# Nanobody mutations against a Daphnia RGS domain-containing protein

Target, an RGS domain-containing protein from Daphnia: MADPDLKSIPKKTLKKVIQECNLSALLSSDEGQAFFKSYLSHHPEHSKYWDFYNSVSEIILNSDNQEQQLDSIKECFEKHISIGADSEDRVDACIQNRADVDNLSKAINEKDCENLQKILSEKQQSAFEYLNQEAFLPLLPEFKGCTSKKTSCDLS

Starting nanobody binder, numbered sequentially along the chain: QVQLVESGGGSVQPGESLRLSCQASGRISTIERMAWYRQAPGKQRELVARILKDGKIGYGDSAWGRFTISRDNTRNTVYLQMTSLNVEDTAVYYCNGIINLRPYGARLEFYWGRGTQVTVSS

Here is the predicted structure of the unmutated complex.
């Protein structure tokens, strides 16, 4: 059951997706991004990873004020990472163990924003890898059906 | 694999101008943010100016209309035009880059240049 409309994706983007077999190819166009966002709106188990991914980008790229950045980091930590986070928002696939959470909490208390950016960037990459593996790859057969061309990628 | 190289620093008198340059080189997919920071003796490093991939510009508190950041995308170079310099602008100026080595969704990489000295003295 395909939730979003595959016809909205440009043929150039579909060819790239079939050739590269990865989420980055889908997201290379605005239409691909809109498709994926619409798809995720029906999959809350995946959508929280997309939300986290974008929150980290905003924190890292739009911080002109260290105090404001730290507040945004605290908010992101409490929503998505902390032990007290709601399971509907917590990105467990980005969290390796209890010490991982404690180290991030310690860095927040120390106000070490440079270190915090590095830690968050690593977790952001984990969220992207999760989305590629768990949300995108199950869609890949539908993209192949849309173009009807054989590809070099392995669906196993 | 990315290097940031600053140039244009030096010694000037109060009221004069300097233009700093920072060129990014190496294997780059996209430059998400380029920024200038400075650190005066005995002070913490502070943001001077930054420019995002989409061209949005932000200035730190100390830049107050005397400094202008700009970018030349064909050379992967960002500039800081500094005018009406005073002794309080004496610092090491650092280029900082947040660079994506792969298309959308790849890990953000953080780079610092070695810095260029700006000295303003009468």
């Amino acid at each position: 059951m395909a939730d979003p409309d595959l016809k909205s994706i440009p043929k150039k983007t579909l060819k790239k997706v079939i050739q590269e077999c990865n989420l980055s190819a889908l997201l290379s166009s605005d239409e691909g991004q809109a498709f994926f966002k619409s798809y995720l709106s029906h999959h809350p188990e995946h959508s929280k990873y997309w939300d986290f991914y974008n929150s980290v980008s905003e924190i890292i790229l739009n911080s002109d004020n260290q105090e404001q950045q730290l507040d945004s980091i605290k908010e992101c930590f409490e929503k998505h990472i902390s032990i007290g986070a709601d399971s509907e928002d917590r990105v467990d696939a980005c969290i390796q163990n209890r010490a991982d959470v404690d180290n991030l909490s310690k860095a927040i208390n120390e106000k070490d924003c440079e270190n915090l950016q590095k830690i968050l960037s690593e977790k952001q990459q984990s969220a992207f890898e999760y989305l590629n593996q768990e949300a995108f790859l199950p869609l890949l057969p539908e993209f192949k059906g849309c173009t009807s061309k054989k590809t070099s990628c392995d669906l196993s | 694999q990315v290097q940031l190289v600053e140039s244009g620093g030096g010694s000037v008198q109060p009221g004069e101008s300097l233009r700093l340059s920072c060129q990014a080189s190496g294997r780059i997919s996209t430059i998400e943010r380029m920024a200038w920071y400075r650190q005066a003796p005995g002070k913490q490093r502070e943001l001077v100016a930054r420019i995002l991939k989409d061209g949005k510009i932000g200035y730190g508190d100390s830049a107050w209309g005397r400094f202008t950041i700009s970018r030349d995308n064909t050379r992967n170079t960002v500039y800081l035009q500094m005018t009406s310099l005073n002794v309080e602008d004496t610092a090491v100026y650092y280029c900082n880059g947040i660079i994506n080595l792969r298309p959308y969704g790849a890990r953000l990489e953080f780079y610092w240049g070695r810095g260029t000295q700006v000295t303003v003295s009468s």

All structures and changes in binding described here are computed predictions, not measurements.

## 1. Arg50Gln, Leu52Arg and Tyr104Ala

With Arg50Gln, Leu52Arg and Tyr104Ala, binding is expected to fall sharply relative to the starting design, which remains the working design. In its CDR2 loop, Arg50 forms a salt bridge with target Asp64 and Leu52 rests on target Leu61. In CDR3, Tyr104 lies against target Leu27 and Trp50, and its backbone hydrogen-bonds to target Ser24. The variant has no reliable pose, and the three effects cannot be separated.

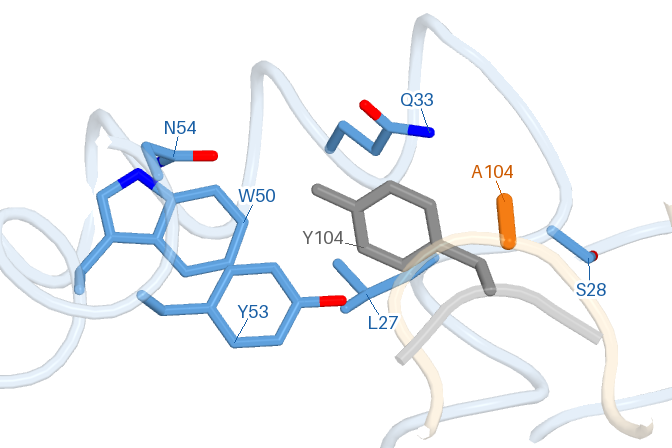
Tyr104Ala, with the old side chain gray, the new one orange, and target residues including Leu27, Trp50 and Tyr53 blue. The close-ups each come from a single predicted structure, whose polar contacts are dashed; a bond that most other predictions lack is treated as absent in the text.

## 2. Ala106Gly

The modeled complex suggests that Ala106Gly tightens binding, and this variant becomes the working design. Neither residue holds a steady contact with the target, so contacts do not explain the gain. Glycine permits backbone angles that alanine disfavors, which may help CDR3 settle into place.

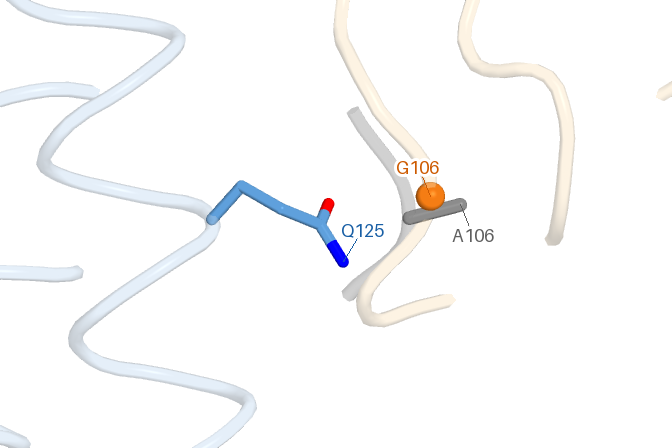
Ala106Gly beside target Gln125.

## 3. Leu52Asp, Tyr104Met and Phe110His

Upon Leu52Asp, Tyr104Met and Phe110His, the complex is predicted to form far less readily, and none is kept. Besides the residues facing target Leu61 and Leu27, this variant replaces CDR3's Phe110, which covers target Ile60, Gln117, Lys118 and Ser121. No dependable pose emerges. Aspartate and histidine plausibly make poor partners for the target's hydrophobic Leu61 and Ile60, although neither is tested alone.

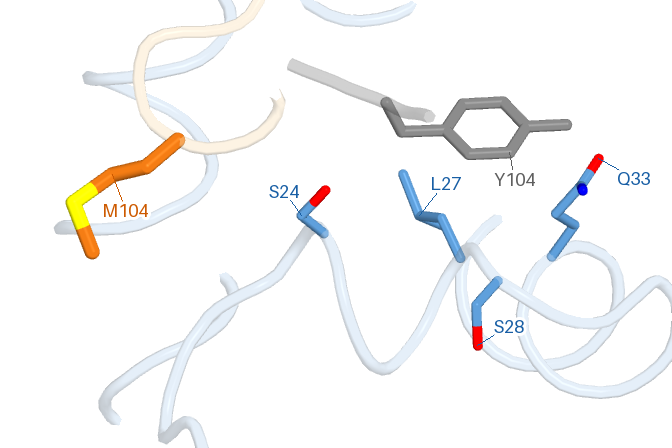
Tyr104Met, overlaid on the earlier pose, with target Ser24, Leu27, Ser28 and Gln33.

## 4. Tyr104Ile

The binder bearing Tyr104Ile is expected to engage the target about as tightly as the working design, which keeps its tyrosine. Isoleucine preserves the backbone hydrogen bond to target Ser24 and still lies against target Leu27 and Ser28. In this setting, a sizable hydrophobic side chain appears sufficient, with no need for a ring or hydroxyl.

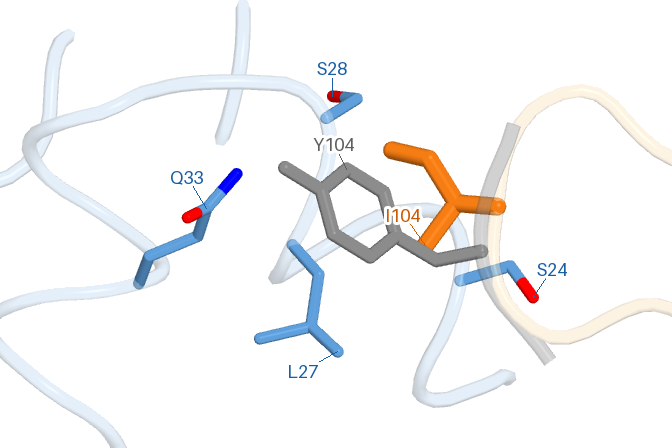
Tyr104Ile with target Ser24, Leu27, Ser28 and Gln33.

## 5. Gly105Met

On this prediction, Gly105Met would make binding weaker, so the glycine stays. The backbone of Gly105 in CDR3 hydrogen-bonds to target Tyr53. Methionine loses that bond and only grazes target Gln125 and Phe128. Its bulk may keep the loop from lying close to the surface while providing little packing in return.

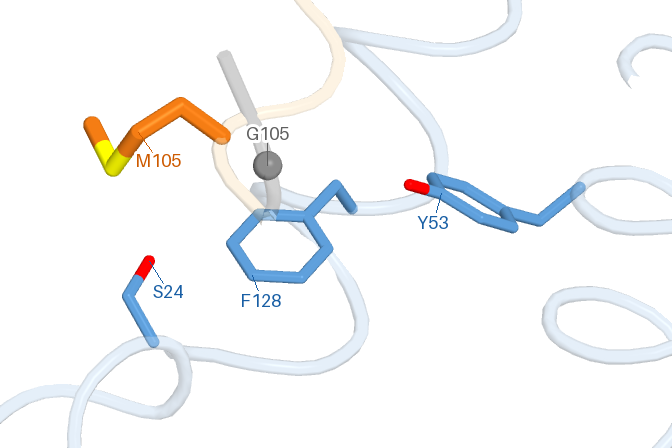
Gly105Met with target Ser24, Tyr53 and Phe128.

## 6. Asn100Arg

The computed effect of Asn100Arg on affinity is beneficial, and it joins the working design. Asn100 in CDR3 has no lasting target contact, whereas the longer arginine reaches a hydrogen bond with target Gln124.

The loop also rearranges. The backbone bond to target Ser24 passes from binder Tyr104 to Pro103, and the one to target Tyr53 passes from binder Gly105 to Tyr104. Tyr104 also leaves target Ser28 and meets target Phe128. The gain may reflect both arginine's reach and this new fit.

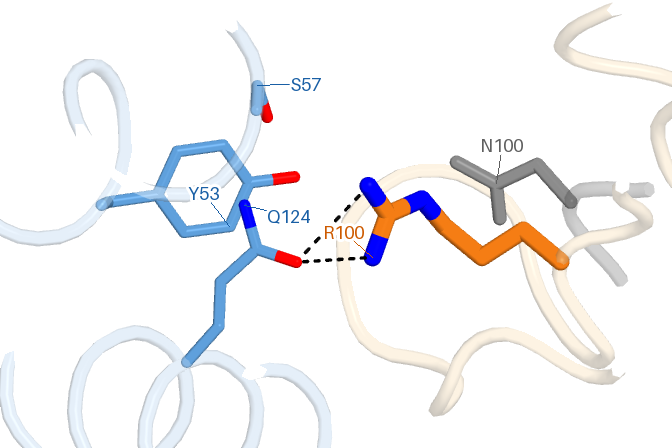
Asn100Arg with target Tyr53, Ser57 and Gln124.

## 7. Leu52Trp, Ile98Met and Tyr104Ala

With Leu52Trp, Ile98Met and Tyr104Ala, binding is expected to drop steeply, and the working design is unchanged. Leu52 and CDR3's Ile98 both touch target Leu61. Tyr104 now lies against target Leu27 and Phe128, with hydrogen bonds to target Gln33, Tyr53 and the Leu27 backbone. The variant cannot be placed with confidence. Crowding around target Leu61 and the loss of the tyrosine ring are both possible causes.

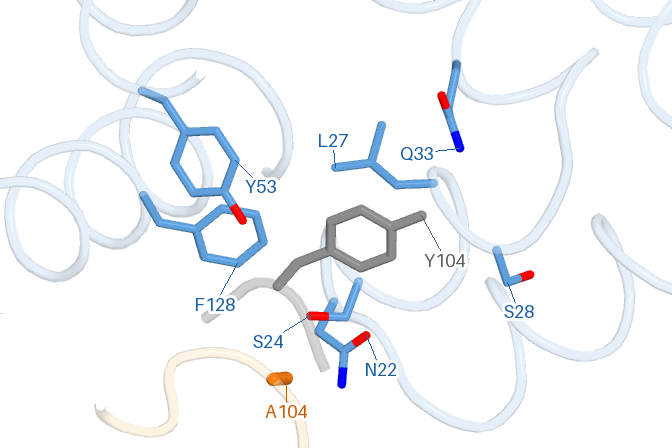
Tyr104Ala, overlaid on the earlier pose, with target residues including Leu27, Gln33, Tyr53 and Phe128.

## 8. Arg107Pro

The model suggests that Arg107Pro loosens binding, and it is set aside. Arg107 in CDR3 only brushes target Ser121, Glu122 and Gln125, and proline retains just a light touch on Gln125. Elsewhere, binder Arg100 switches from target Gln124 to Tyr53, Ile98 gains target Ile60, and Tyr104 loses its bond to the target Leu27 backbone. Proline restricts the backbone, so the cost may lie in loop shape more than in direct contact.

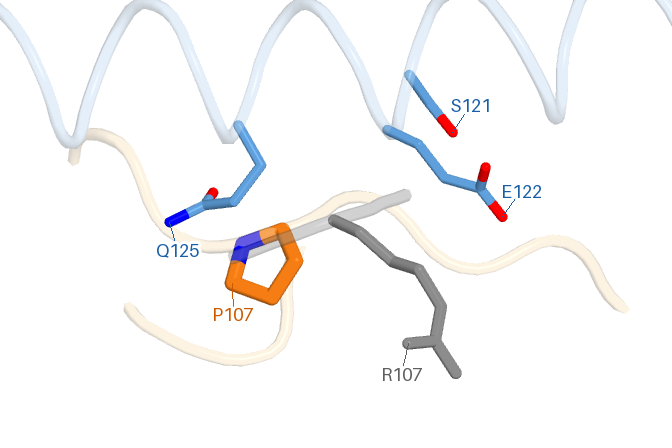
Arg107Pro with target Ser121, Glu122 and Gln125.

## 9. Leu108Met

Upon Leu108Met, the complex is predicted to form less readily, so the leucine is retained. Leu108 in CDR3 sits against target Ile60 and Ser121, with a backbone hydrogen bond to the latter. Methionine keeps that bond and spreads across target Ser57, Ile60 and Leu61, but binder Tyr104 loses its bonds to target Leu27 and Tyr53. Compact, branched leucine may seat the loop better than a longer side chain does.

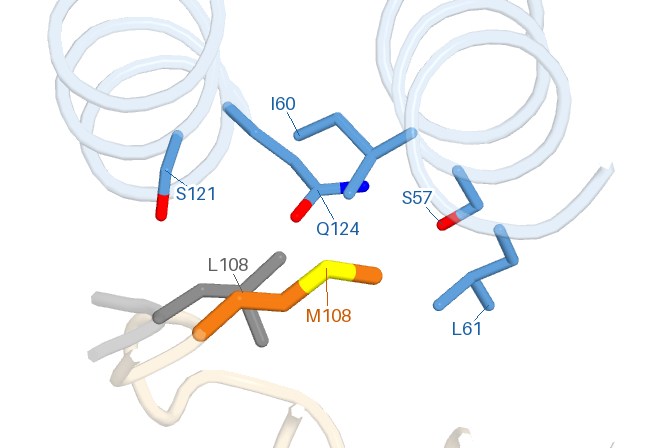
Leu108Met with target Ser57, Ile60, Leu61, Ser121 and Gln124.

## 10. Arg102Gly, Tyr104Phe and Phe110Val

The binder bearing Arg102Gly, Tyr104Phe and Phe110Val is expected to engage the target much less tightly, and all three are discarded. Glycine gives up Arg102's faint contact with target Gln125, Phe104 holds only a backbone bond to target Ser24, and the smaller Val110 scarcely reaches target Ile60 and Gln117.

The binder shifts position. Its Glu32, Arg33 and Leu52 all leave target Leu61, and Arg33 turns to target Ser63 and Asp64. Lost hydrophobic packing probably contributes, but no single mutation can be blamed.

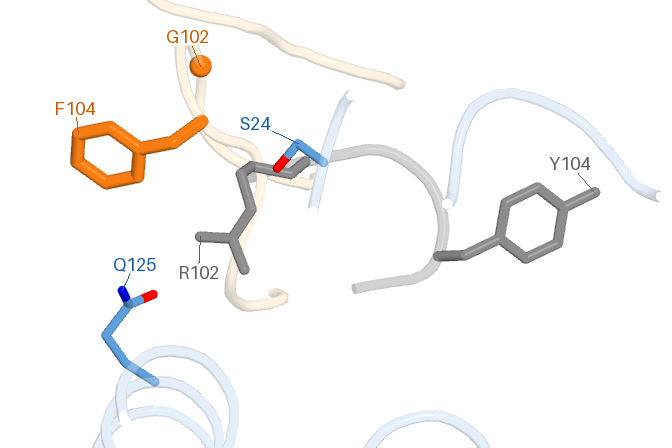
Tyr104Phe and Arg102Gly, with the old binder overlaid on the new pose, beside target Ser24 and Gln125.

## 11. Arg50Leu, Pro103Gln and Gly105Met

On this prediction, Arg50Leu, Pro103Gln and Gly105Met would make binding much weaker, and the working design stands. The variant has no trustworthy pose. Leucine cannot replace Arg50's salt bridge to target Asp64, and glutamine may loosen the turn where Pro103's backbone bonds to target Ser24. Gly105Met, already unfavorable alone, enlarges a residue skimming target Ser24, Gln125 and Phe128.

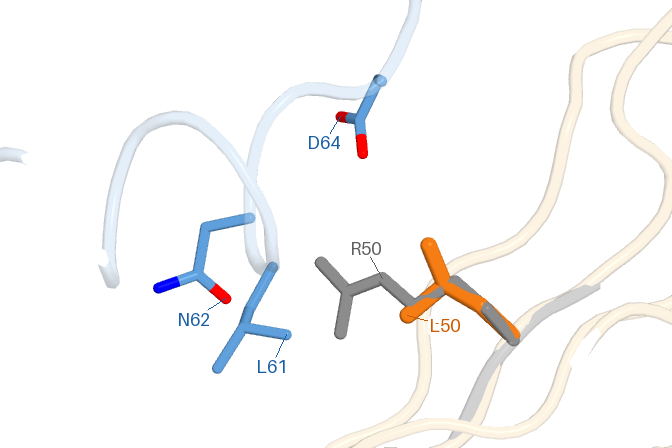
Arg50Leu, overlaid on the earlier pose, with target Leu61, Asn62 and Asp64.

## 12. Arg102Tyr

The computed effect of Arg102Tyr on affinity is detrimental, and it is not adopted here. Arginine lightly touches target Gln125, while tyrosine finds no stable partner. Nearby in CDR3, Pro103 loses its bond to target Ser24, and Tyr104 loses both target Phe128 and its bond to the target Leu27 backbone. With these neighbors, the new ring seems to disturb the loop without securing a contact of its own.

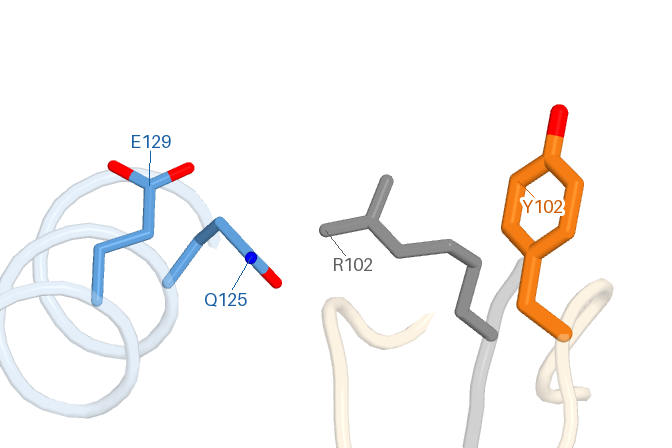
Arg102Tyr with target Gln125 and Glu129.

## 13. Tyr104Ser

With Tyr104Ser, binding is expected to decrease greatly, so the tyrosine stays. Serine makes only a backbone bond to target Ser24, giving up the packing against target Leu27 and Phe128 and the tyrosine's hydrogen bonds. The binder moves, and its Arg100 loses target Gln124. Since isoleucine is tolerated in an earlier design, the likely problem is missing hydrophobic bulk.

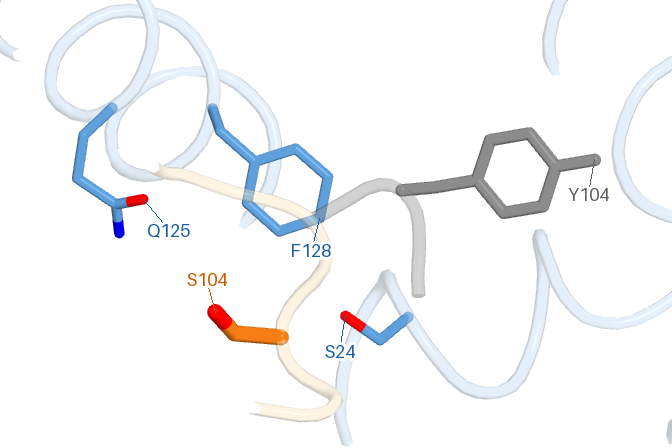
Tyr104Ser, with the old binder overlaid on the new pose, beside target Ser24, Gln125 and Phe128.

## 14. Lys56Ser, Leu101Glu and Arg102Tyr

The modeled complex suggests that Lys56Ser, Leu101Glu and Arg102Tyr together tighten binding, and all three enter the working design. Position 56 in CDR2 has no steady target contact before or after. In CDR3, Glu101 just reaches target Gln125, which leucine does not, and Tyr102 now rests on target Phe128, a natural aromatic partner.

Binder Arg100 trades target Gln124 for hydrogen bonds to Tyr53 and Ser57, and Ile98 gains target Ile60, although Pro103 and Tyr104 lose bonds to target Ser24 and Leu27, respectively. Because Arg102Tyr is unfavorable alone, the gain appears to depend on one or both companions. Glu101 may help orient the ring, but its role is not isolated.

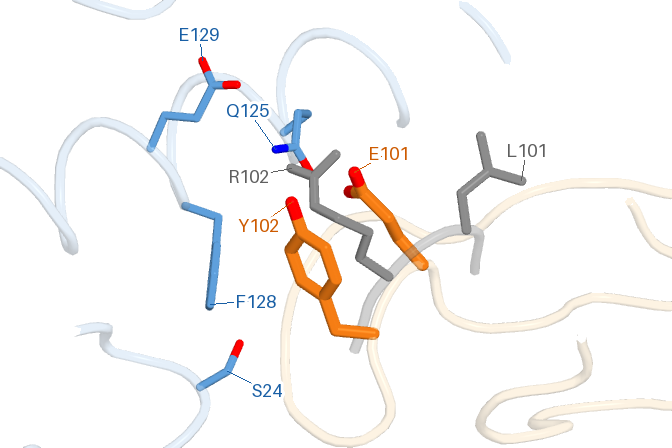
Arg102Tyr and Leu101Glu with target Ser24, Gln125, Phe128 and Glu129.

## 15. Arg33Met

Upon Arg33Met, the complex is predicted to form far less readily, and the arginine is kept. Arg33 in CDR1 lies against target Leu61, which methionine hardly touches despite being more hydrophobic. The binder's framework Leu47 also loses target Asp64, and its Tyr102 loses target Phe128. New contacts from binder Arg50 to target Asn62 and Ser63 do not compensate. Arginine's long side chain may help position the whole interface.

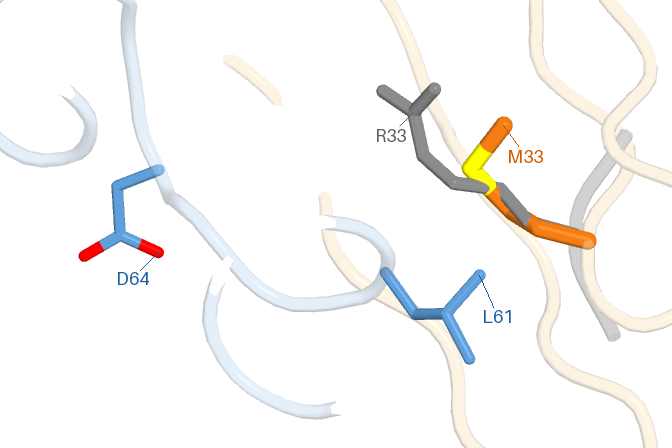
Arg33Met with target Leu61 and Asp64.

## 16. Arg50Gly

The binder bearing Arg50Gly is expected to engage the target much less tightly, so the mutation is dropped. Glycine removes the salt bridge to target Asp64 and makes no contact in its place. The only gain is packing between binder Tyr104 and target Ser24. This single mutation points to the charge pair as an anchor, consistent with the combined variants carrying glutamine or leucine here.

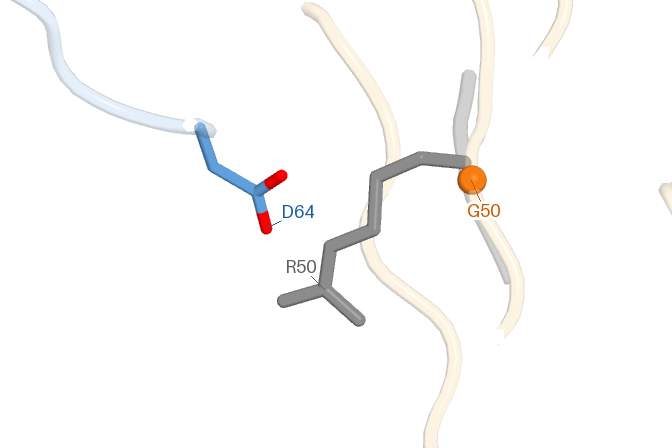
Arg50Gly beside target Asp64.

## 17. Tyr104Phe, Arg107Gln and Leu108Tyr

On this prediction, Tyr104Phe, Arg107Gln and Leu108Tyr would make binding weaker, and none is carried forward. Phe104 lies against target Leu27, Gln33 and Phe128, and its backbone bond moves from target Ser24 to Tyr53. Gln107 meets only target Glu122, whereas Arg107 now spans target Ser121, Gln124 and Gln125. Tyr108 hydrogen-bonds to target Ser57 but lacks leucine's backbone bond to target Gln124.

Binder Arg100 loses target Ser57, and Tyr102 loses target Phe128. The new rings may be displacing these neighbors, though the individual effects are unresolved.

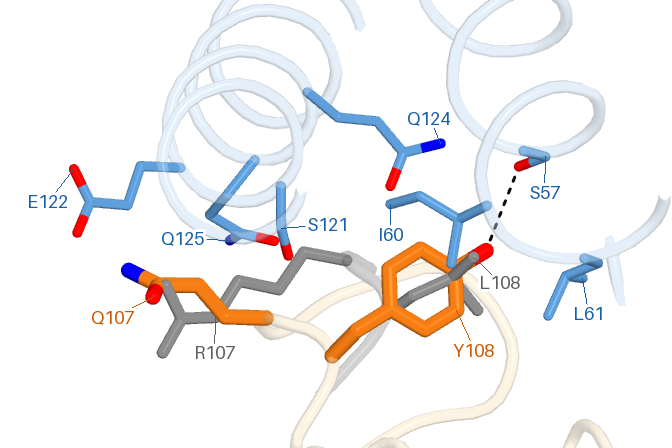
Leu108Tyr and Arg107Gln with target Ser57, Ile60, Leu61, Ser121, Glu122, Gln124 and Gln125.

## What the target favors

The best design is variant 14, which carries Lys56Ser, Asn100Arg, Leu101Glu, Arg102Tyr and Ala106Gly. It is predicted to bind far better than the starting design, with a confidently modeled interface.

Final sequence: QVQLVESGGGSVQPGESLRLSCQASGRISTIERMAWYRQAPGKQRELVARILKDGSIGYGDSAWGRFTISRDNTRNTVYLQMTSLNVEDTAVYYCNGIIREYPYGGRLEFYWGRGTQVTVSS

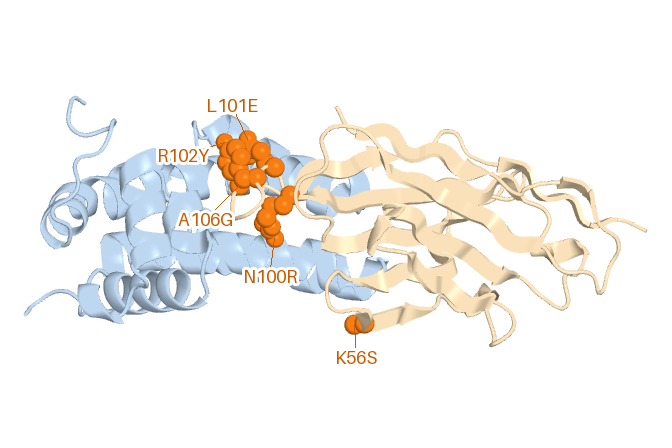
The whole final complex, with the target pale blue, the binder pale orange and side chains that differ from the start as orange spheres.

The predictions favor covering the target's helical Ile60 and Leu61 with binder Ile98, Leu108 and Phe110, flanked by Glu32 and Arg33. Arg33 and Leu108 each outperform methionine, while the other three are not tested individually. The target's acidic Asp64 calls for a positive partner, supplied by binder Arg50, and the final model adds a salt bridge from framework Arg45 to target Glu114.

Along CDR3, the models favor a bulky hydrophobic side chain at 104 against target Leu27, and a long hydrogen-bond donor at 100 reaching target Tyr53 and Ser57. Glycine suits 105 and 106, with the Gly106 backbone bonding to target Tyr53, and Arg107 lies along the target helix from Ser121 to Gln125. Tyrosine at 102 can meet target Phe128, but is favored only in the company of Ser56 and Glu101.

The changes to avoid, on these predictions, are removing Arg50 or Arg33, shrinking 104 to a small residue, adding bulk at 105, placing proline at 107 and lengthening the side chain at 108.